# Binding an acidic surface on the glycine cleavage system H protein

The chemical problem at this site was to cover exposed hydrophobic side chains that lay among carboxylates. Burying the former releases water favorably, but burying the latter is costly unless they receive polar partners. The target was the glycine cleavage system H protein from Pezizomycotina, and the binder was a 71-residue miniprotein.

Target sequence: MSAAAIRVFTSLRRQAKKYTEEHEWIEVAGDGKTATIGITEYAANALGDVVFVELPAADTDVAAGETIGAVESVKSASDILCPVTGKIVEANTKLEESPKVINESPEEKGWFAKIELADPTELEGLMEKEVYLAKVEEADVES

Starting binder sequence: SKYSPAEKKEKITQLILLIIRNYRALEDLKRFLRENPGAAPEEREATKKEIERTKRRIPKHFTFLIKVILD

Here is the predicted structure of the unmutated complex.
Amino acid sequence: MSAAAIRVFTSLRRQAKKYTEEHEWIEVAGDGKTATIGITEYAANALGDVVFVELPAADTDVAAGETIGAVESVKSASDILCPVTGKIVEANTKLEESPKVINESPEEKGWFAKIELADPTELEGLMEKEVYLAKVEEADVES
Amino acid sequence: SKYSPAEKKEKITQLILLIIRNYRALEDLKRFLRENPGAAPEEREATKKEIERTKRRIPKHFTFLIKVILD
């Protein structure tokens, strides 16, 4: 790999994940135009074994805070709220056959949907990982 | 076939339990509306919306259950 290719690759690194208070994560791709959405490890653990998912349809326009789907276990159900405004471009259809991937790899293979960002400035209101983990840890201690 | 025999049995069991849970949740929501006619309008509307979402989920669970049985 040439020095120029290495420099281009590192300058196009994906941004770190951002988090919502509703336990969603979002990770912007290297192109800065698309992002991947899922639920956190904390949310997946709180649900228990996931047995069913409701996925969004591709080409659906959604607003920040709008419900785009749901994750269900025998214990409970959780709506997935979209962290940003945009257009759904892909849903992870592997989850229909194997919802347990959400429990096994919630923040990687268990991604829920990909979205084309309408307003990237909406990401500025979301939490960094360290802030999110601190809030989750505080909630567990107080409960 | 997408599932081994053990995976198929487990998935069927989980879906049956999920259907039962959703029917119980639906009855609890309906009971809330029946027993709380004086609840705040916002709370009653949220409950009605949750009833409709739960109603929509149950047929999807049955559809998937049939697909697993027929796998």
């Amino acid at each position: 790999m040439s020095a120029a290719a290495i420099r281009v690759f590192t300058s196009l690194r994906r941004q770190a994940k951002k988090y919502t208070e509703e336990h969603e994560w979002i990770e912007v791709a290297g192109d800065g135009k698309t992002a991947t959405i899922g639920i956190t490890e904390y949310a997946a653990n709180a649900l228990g074994d996931v047995v069913f998912v409701e996925l969004p349809a591709a080409d659906t326009d959604v607003a920040a805070g709008e419900t785009i789907g749901a994750v269900e276990s025998v214990k409970s159900a959780s709506d997935i709220l979209c962290p940003v405004t945009g257009k759904i471009v892909e849903a992870n259809t592997k989850l229909e056959e194997s919802p347990k991937v959400i429990n096994e790899s919630p923040e990687e293979k268990g991604w829920f949907a990909k979205i084309e960002l309408a307003d990237p400035t909406e990401l500025e209101g979301l939490m960094e990982k360290e802030v999110y983990l601190a809030k989750v840890e505080e909630a567990d201690v107080e409960s | 076939s997408k599932y081994s025999p053990a995976e198929k049995k487990e998935k069927i069991t989980q879906l049956i339990l999920l259907i039962i849970r959703n029917y119980r949740a639906l009855e609890d929501l309906k009971r809330f509306l029946r027993e709380n006619p004086g609840a705040a309008p916002e709370e009653r509307e949220a409950t009605k919306k949750e009833i409709e979402r739960t109603k929509r989920r149950i047929p999807k669970h049955f559809t998937f259950l049939i697909k697993v049985i027929l796998d």

All structures and effects on binding described here were computational judgments about a modelled interface, and none was measured.

The target's strands presented V51 and F52 alongside acidic E54, E72 and D79, with V74 in an adjoining loop and E96, E97 and K100 in a helical region. In the starting model, the binder's first helix laid Q14, L17 and L18 against the hydrophobic residues, while R21 and N22 reached target E72. Its second helix brought R53, R57 and K60 to the carboxylates and H61 and F64 to target F52.

Each candidate was made from, and compared with, the best design up to that point, called the parent sequence. All replacements were in the binder.

## 1. R21→T

The R21→T candidate's predicted binding paralleled that of the parent sequence, which was retained. In the first helix, R21 had formed a salt bridge with target E72, hydrogen-bonded to the backbone of S73 and S76, and lain along the loop between them. Threonine only grazed target V74, and binder N22 lost its hydrogen bond to E72, while binder F64 gained contact with target E96. This elaborate polar network apparently contributed little net benefit, perhaps because its groups were equally well served by water.

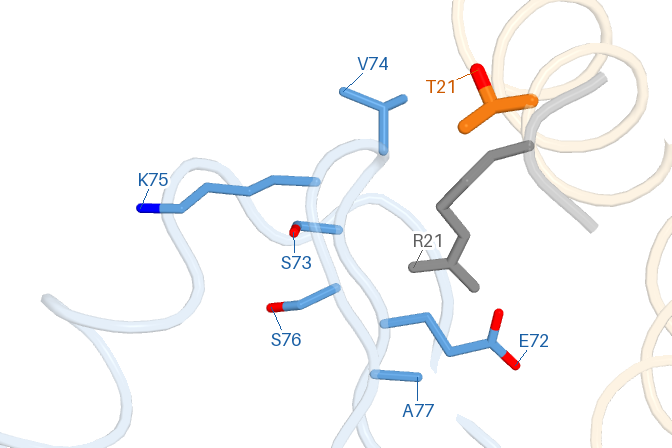
R21→T near target E72 and S73 through A77, with the old side chain gray, the new one orange and target residues blue. Dashes in these pictures mark polar contacts in a single prediction; the description keeps to bonds found in a majority of the models.

## 2. R57→W

R57→W rendered the binder much less sticky toward the target in the prediction, and was discarded. From the second helix, R57 had bridged target E72 and D79. With tryptophan, the complex could not be modelled reliably. A bulky, neutral ring was probably a poor substitute for a flexible cation between carboxylates.

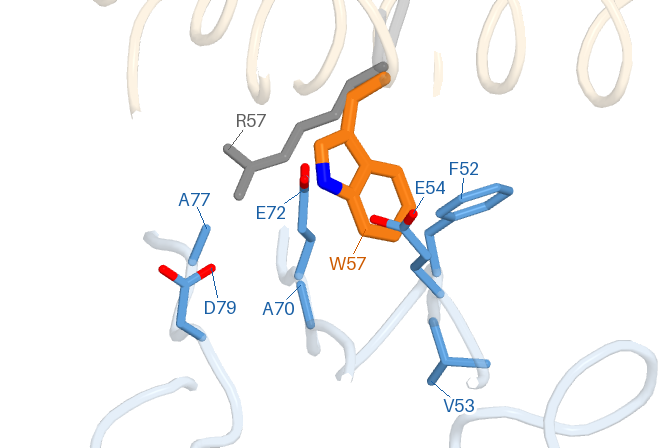
R57→W beside target E54, A70, E72 and D79.

## 3. Y3→E

Y3→E was likely neutral for binding, so the parent sequence stood. In the binder's N-terminal loop, Y3 had only brushed target E97, and glutamate made no lasting contact. Binder K11 gained a hydrogen bond to the E97 backbone. The new negative charge presumably remained in solvent, where it cost little.

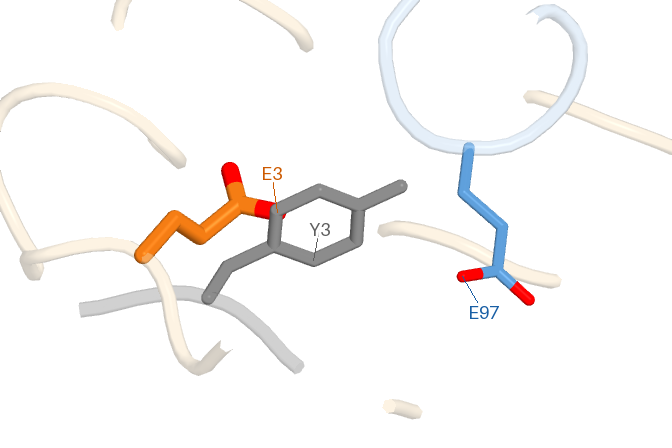
Y3→E near target E97.

## 4. L15→W and N22→K

Grafting L15→W and N22→K onto the parent sequence greatly loosened its predicted grip, and neither was kept. Within the first helix, L15 had made no persistent target contact, whereas N22 had hydrogen-bonded to target E72. The candidate had no dependable binding arrangement. Lysine could in principle pair with E72, but either larger side chain might have disturbed the fit, and their effects could not be separated.

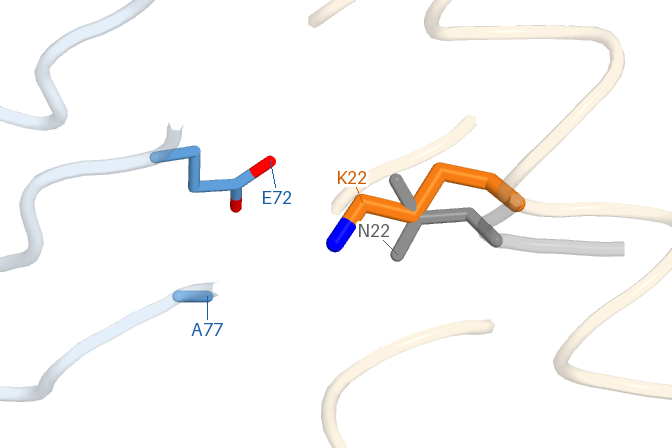
N22→K with target E72 and A77.

## 5. N22→H and R57→Y

Our model estimated that N22→H with R57→Y diminished binding, and the pair was dropped. Both original residues had engaged target E72, N22 by a hydrogen bond and R57 by a salt bridge, with R57 also reaching D79. The candidate's placement was uncertain. Histidine and tyrosine can donate hydrogen bonds, but these rings may not have reproduced the original geometry and charge.

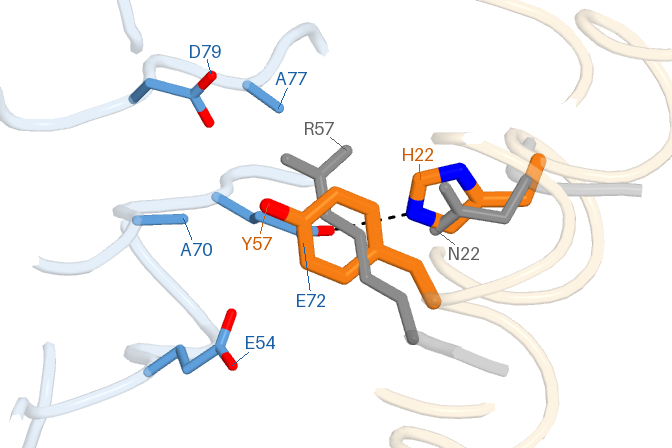
N22→H and R57→Y around target E54, E72 and D79.

## 6. K2→H

The K2→H candidate was predicted to bind about as well as the parent sequence and was not adopted. Near the binder's N-terminus, K2 had rested against target E97 in a salt bridge. Histidine made only a glancing contact there, while binder F64 picked up target E96. An exposed ion pair on a mobile end often contributes little, which may explain the tolerance.

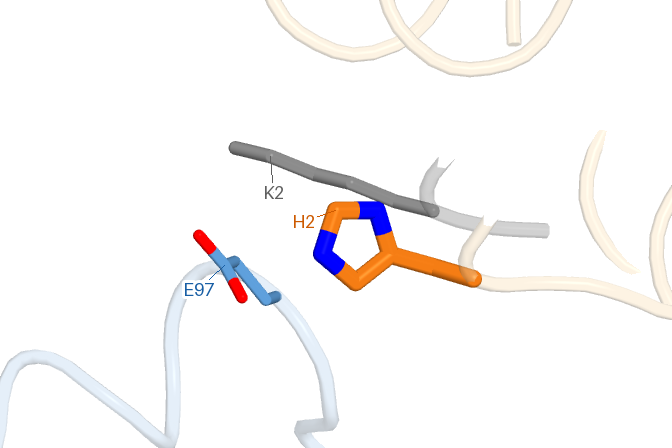
K2→H next to target E97.

## 7. L18→E

L18→E made the binder far less sticky in the computation and was rejected. L18 had projected from the first helix onto target V51, F52 and E72. With glutamate, no trustworthy complex emerged. A carboxylate here would presumably have had to shed water against hydrophobic side chains while also facing the negative charge of E72.

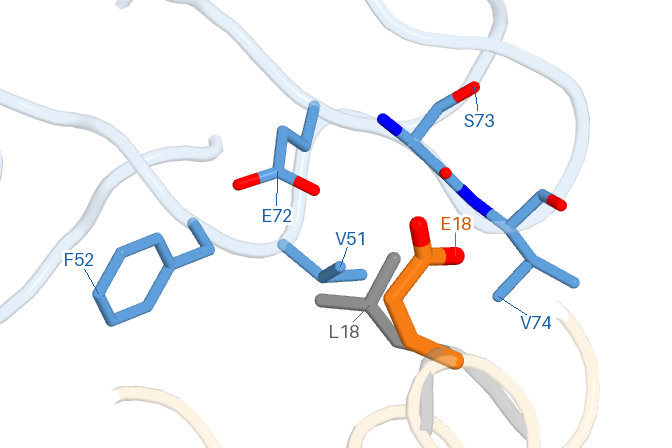
L18→E overlaid on the earlier design's pose, with target V51, F52, E72 and V74.

## 8. L18→V

L18→V was likely beneficial for binding, and this candidate became the parent sequence. Valine kept leucine's contact with target V51 but gave up F52 and E72. Binder Q14 now also reached target V74, and binder E50 came close to the like-charged target D79. Fewer contacts at position 18 thus accompanied a better prediction. A smaller side chain that remained hydrophobic may have let the helix settle more comfortably.

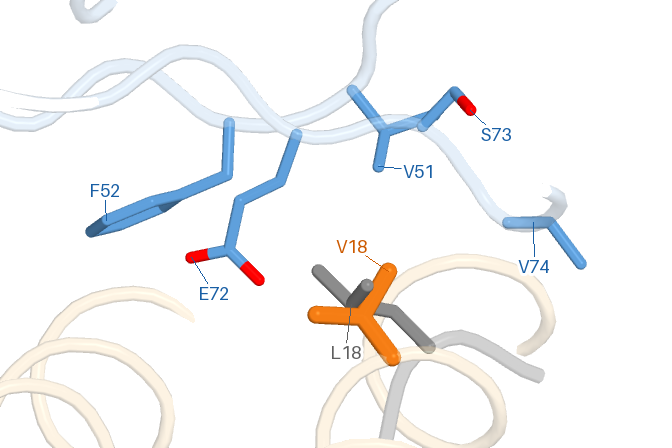
L18→V among target V51, F52, E72 and V74.

## 9. E50→I and R53→E

Introducing E50→I and R53→E left the predicted grip essentially unchanged, and neither was carried forward. On the second helix, E50 had sat near target D79, while R53 had formed salt bridges with target E54 and D79. Neither new residue held a target contact, although binder R56 gained a salt bridge to E54. Relief of repulsion and this new pairing may have offset the loss of R53.

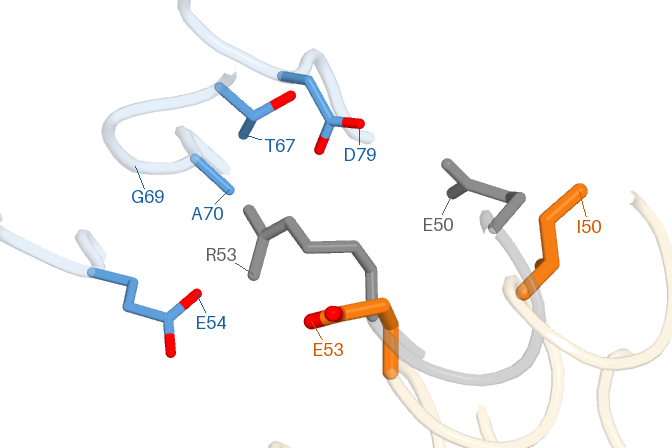
E50→I and R53→E near target E54, T67 and D79.

## 10. R57→L and K60→R

The model estimated that R57→L with K60→R diminished binding, so the parent sequence remained. Leucine lay against target E54 and A70, but arginine's salt bridges to E72 and D79 were gone. R60 preserved lysine's salt bridge to target E54 and added contact with F52. Among other shifts, binder L17 lost target V74, which binder R21 now touched. The lost charge at 57 was a plausible cause, consistent with candidate 2, though it was not isolated here.

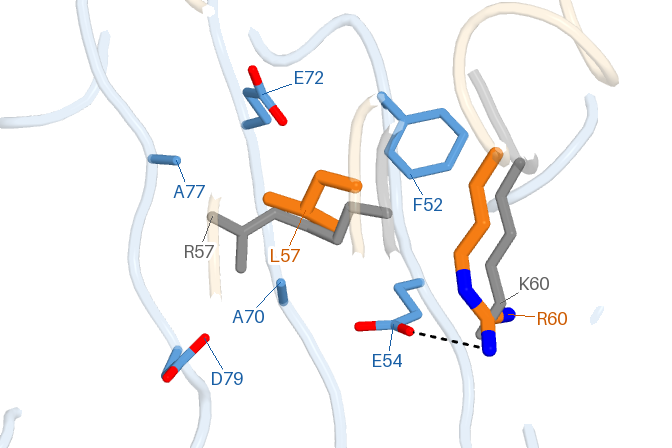
R57→L and K60→R facing target F52, E54, A70, E72 and D79.

## 11. H61→Y

In predicted binding, the H61→Y candidate fell far below the parent sequence and was set aside. H61, on the second helix, had lain against target F52 and E72 and hydrogen-bonded to the latter. Tyrosine yielded no convincing arrangement. Histidine's compact ring seemed suited to this boundary between aromatic and acidic groups, where the longer phenol may have fitted poorly.

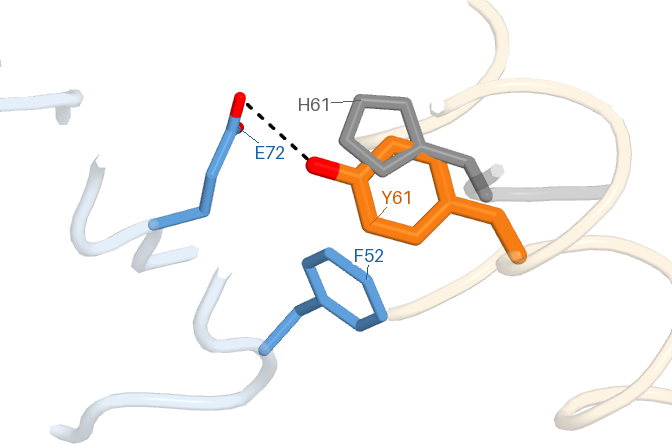
H61→Y beside target F52 and E72.

## 12. Q14→E and F64→R

Together, Q14→E and F64→R rendered the binder stickier in the model, establishing a new parent sequence. Q14 had touched target V51 and V74; glutamate kept V51 and formed a salt bridge with target K100. On the second helix, R64 maintained phenylalanine's contact with target F52, and elsewhere binder K11 gained a hydrogen bond to the target E97 backbone. Arginine can lie against an aromatic ring while adding charge suited to an acidic surface. Either replacement, or both, could have supplied the gain.

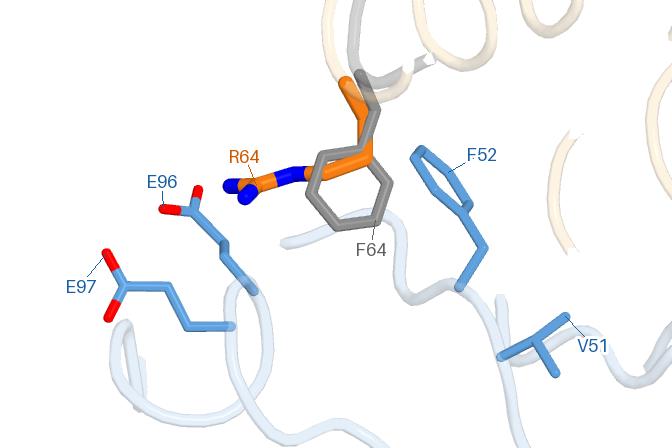
F64→R with target V51, F52, E96 and E97.

## 13. L17→K

L17→K was likely very detrimental to binding and was not retained. Lysine still contacted target V74 from the first helix, as leucine had, but binder E14 lost its salt bridge to target K100. The new amine may have competed for nearby E14, or lysine may simply have covered valine less well. A preserved contact did not guarantee equivalent chemistry.

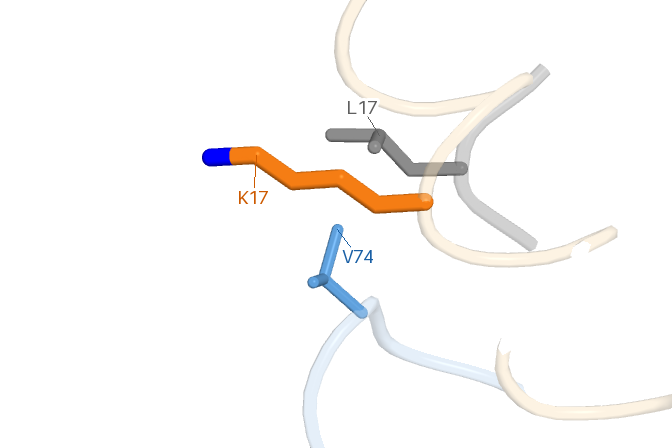
L17→K against target V74.

## 14. R53→S and R57→E

Placing R53→S and R57→E in the parent sequence sharply loosened its modelled grip, and both were abandoned. Both arginines had paired with target D79, and R57 also with E72. Without them, the binder could not be positioned with confidence. Because R53 had been lost without net harm in candidate 9, suspicion fell mainly on placing an acid at 57 among target carboxylates, although the backgrounds differed.

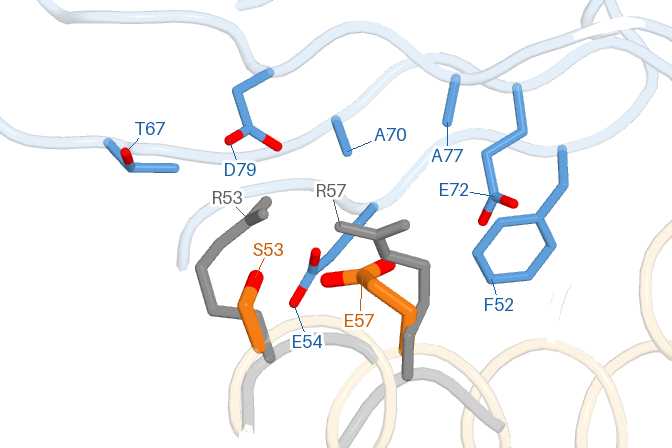
R53→S and R57→E superimposed on the earlier design's pose, near target E54, E72 and D79.

## 15. L15→Q

Our model estimated that L15→Q greatly diminished binding, and leucine stayed. L15 had only skimmed target V51 and F52, yet the glutamine candidate gave no reliable complex. Such faint contacts did not explain the loss. Leucine may have supported the binder's own helical packing, which could also bear on candidate 4.

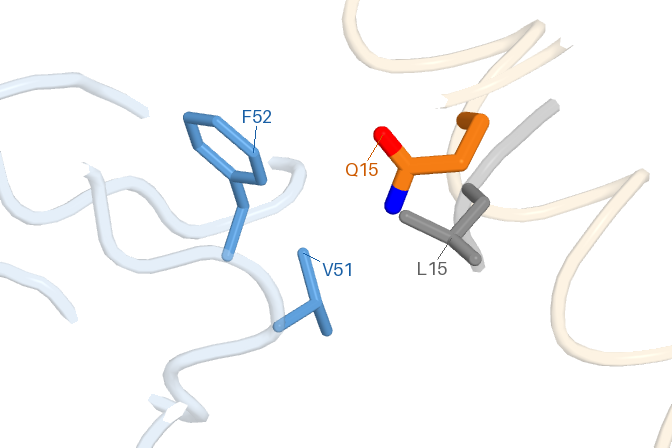
L15→Q near target V51 and F52.

## 16. E14→L

The E14→L candidate was predicted to underperform the parent sequence by a wide margin and was discarded. Leucine retained contact with target V51 and added V74, but could not form glutamate's salt bridge to K100. Since glutamine had also served here earlier, the position appeared to favor a polar tip, despite its hydrophobic neighbors on the target.

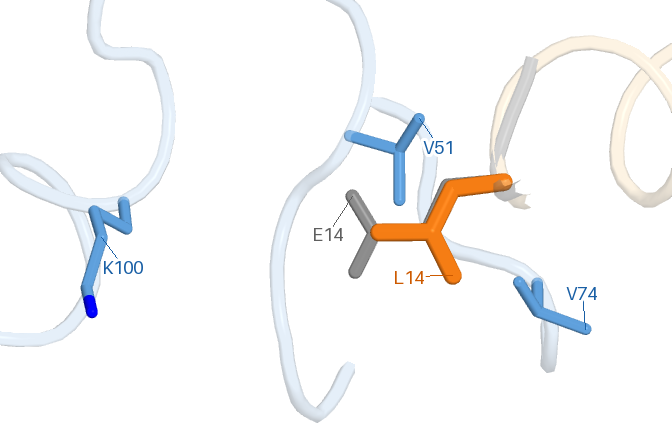
E14→L among target V51, V74 and K100.

## 17. L15→F and R21→Y

L15→F with R21→Y left the binder much less sticky in the prediction, and neither was kept. L15 had lightly touched target V51 and F52, while R21 had bound target E72 and the backbone of S73, V74 and S76. The candidate's binding mode was unresolved. Earlier results pointed toward position 15, since glutamine there was costly and threonine at 21 was tolerated, but a bulky tyrosine could also have interfered.

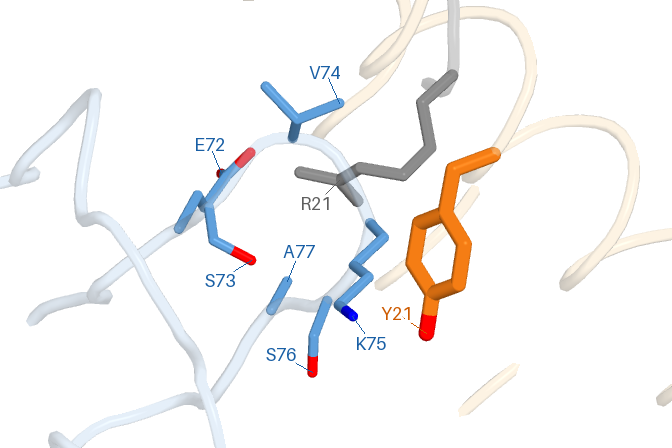
R21→Y alongside target E72 and S73 through A77.

## 18. E50→K

E50→K was likely beneficial for binding and entered the parent sequence. Glutamate had placed a negative charge near target D79, whereas lysine only just reached that residue. Binder R53 gained contact with target T67, and binder R57 gained A70 while losing its salt bridge to E72. With no salt bridge from K50, the gain probably reflected relieved repulsion and a more favorable local charge.

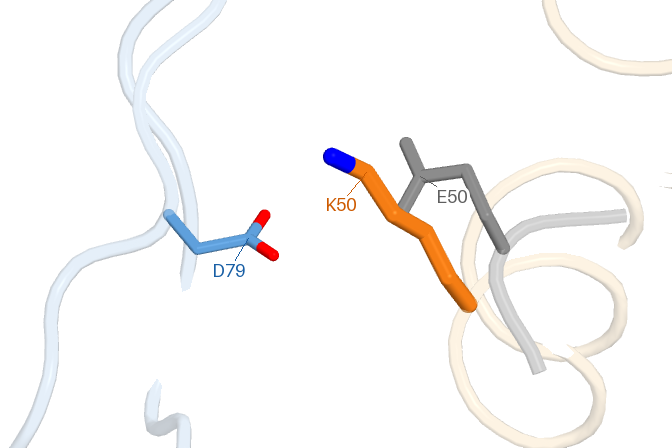
E50→K near target D79.

## 19. R56→K and H61→Y

Grafting on R56→K and H61→Y greatly loosened the predicted grip, so the parent sequence was kept. K56 lost arginine's salt bridge to target E54. Y61 preserved the contact with target F52 and the hydrogen bond to E72, and both it and binder V18 now pressed against E72. Farther away, binder K2 and Y3 lost contacts with target E97, and binder E10 lost its salt bridge to K100. Tyrosine may have shifted the whole binder, in keeping with its cost in candidate 11, though K56 could have contributed.

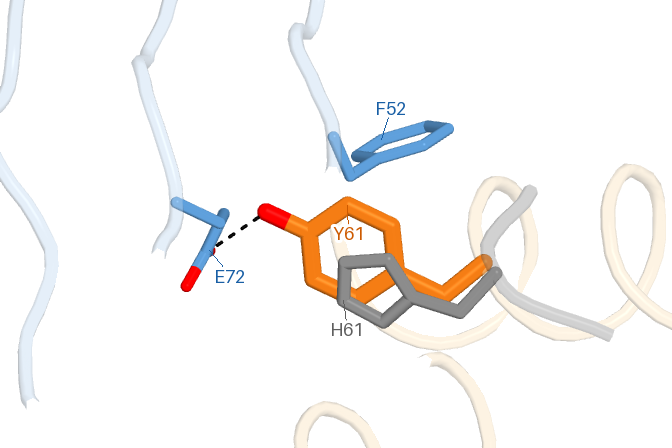
H61→Y with target F52 and E72.

## What the predictions favored at this site

The best design overall was candidate 18, carrying Q14→E, L18→V, E50→K and F64→R. Its interface was modelled with confidence, and its predicted binding was far better than that of the starting design.

Final binder sequence: SKYSPAEKKEKITELILVIIRNYRALEDLKRFLRENPGAAPEEREATKKKIERTKRRIPKHFTRLIKVILD

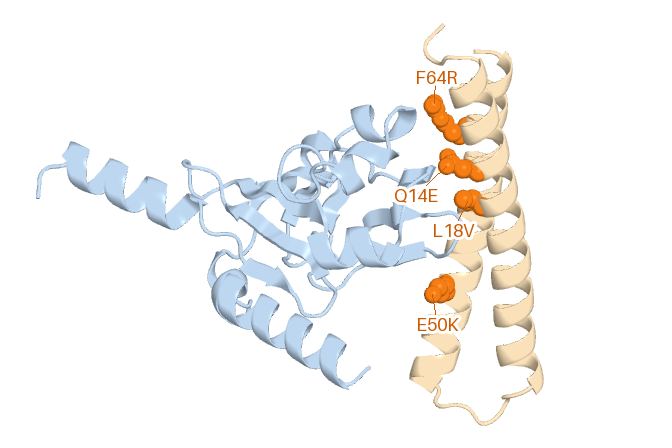
The final complex, with the target pale blue, the binder pale orange and side chains that differ from the start as orange spheres.

Around target V51, F52 and V74, the predictions favored modestly sized hydrophobic side chains on the binder: leucine at 17, valine at 18, and leucine at 15 despite its scant direct contact. Position 14 favored a polar tip, with glutamate preferred to leucine, although in the final model binder E10 had taken over the salt bridge to target K100. Histidine at 61 suited the junction of target F52 and E72. Arginine at 64, tested only alongside E14, ultimately touched target F52 and E97 and hydrogen-bonded to the E96 backbone.

Across target E54 and D79, the predictions favored a positively charged second helix. Arginine at 57 appeared central, accompanied by R53, R56 and K60, and lysine was preferred to glutamate at 50. Binder positions 2, 3 and 21 each tolerated a replacement, so their contacts seemed less decisive.

The changes to avoid, according to these predictions, were removing the cation at 57, putting glutamate at 18, lysine at 17 or glutamine at 15, making 14 hydrophobic, and enlarging the ring at 61.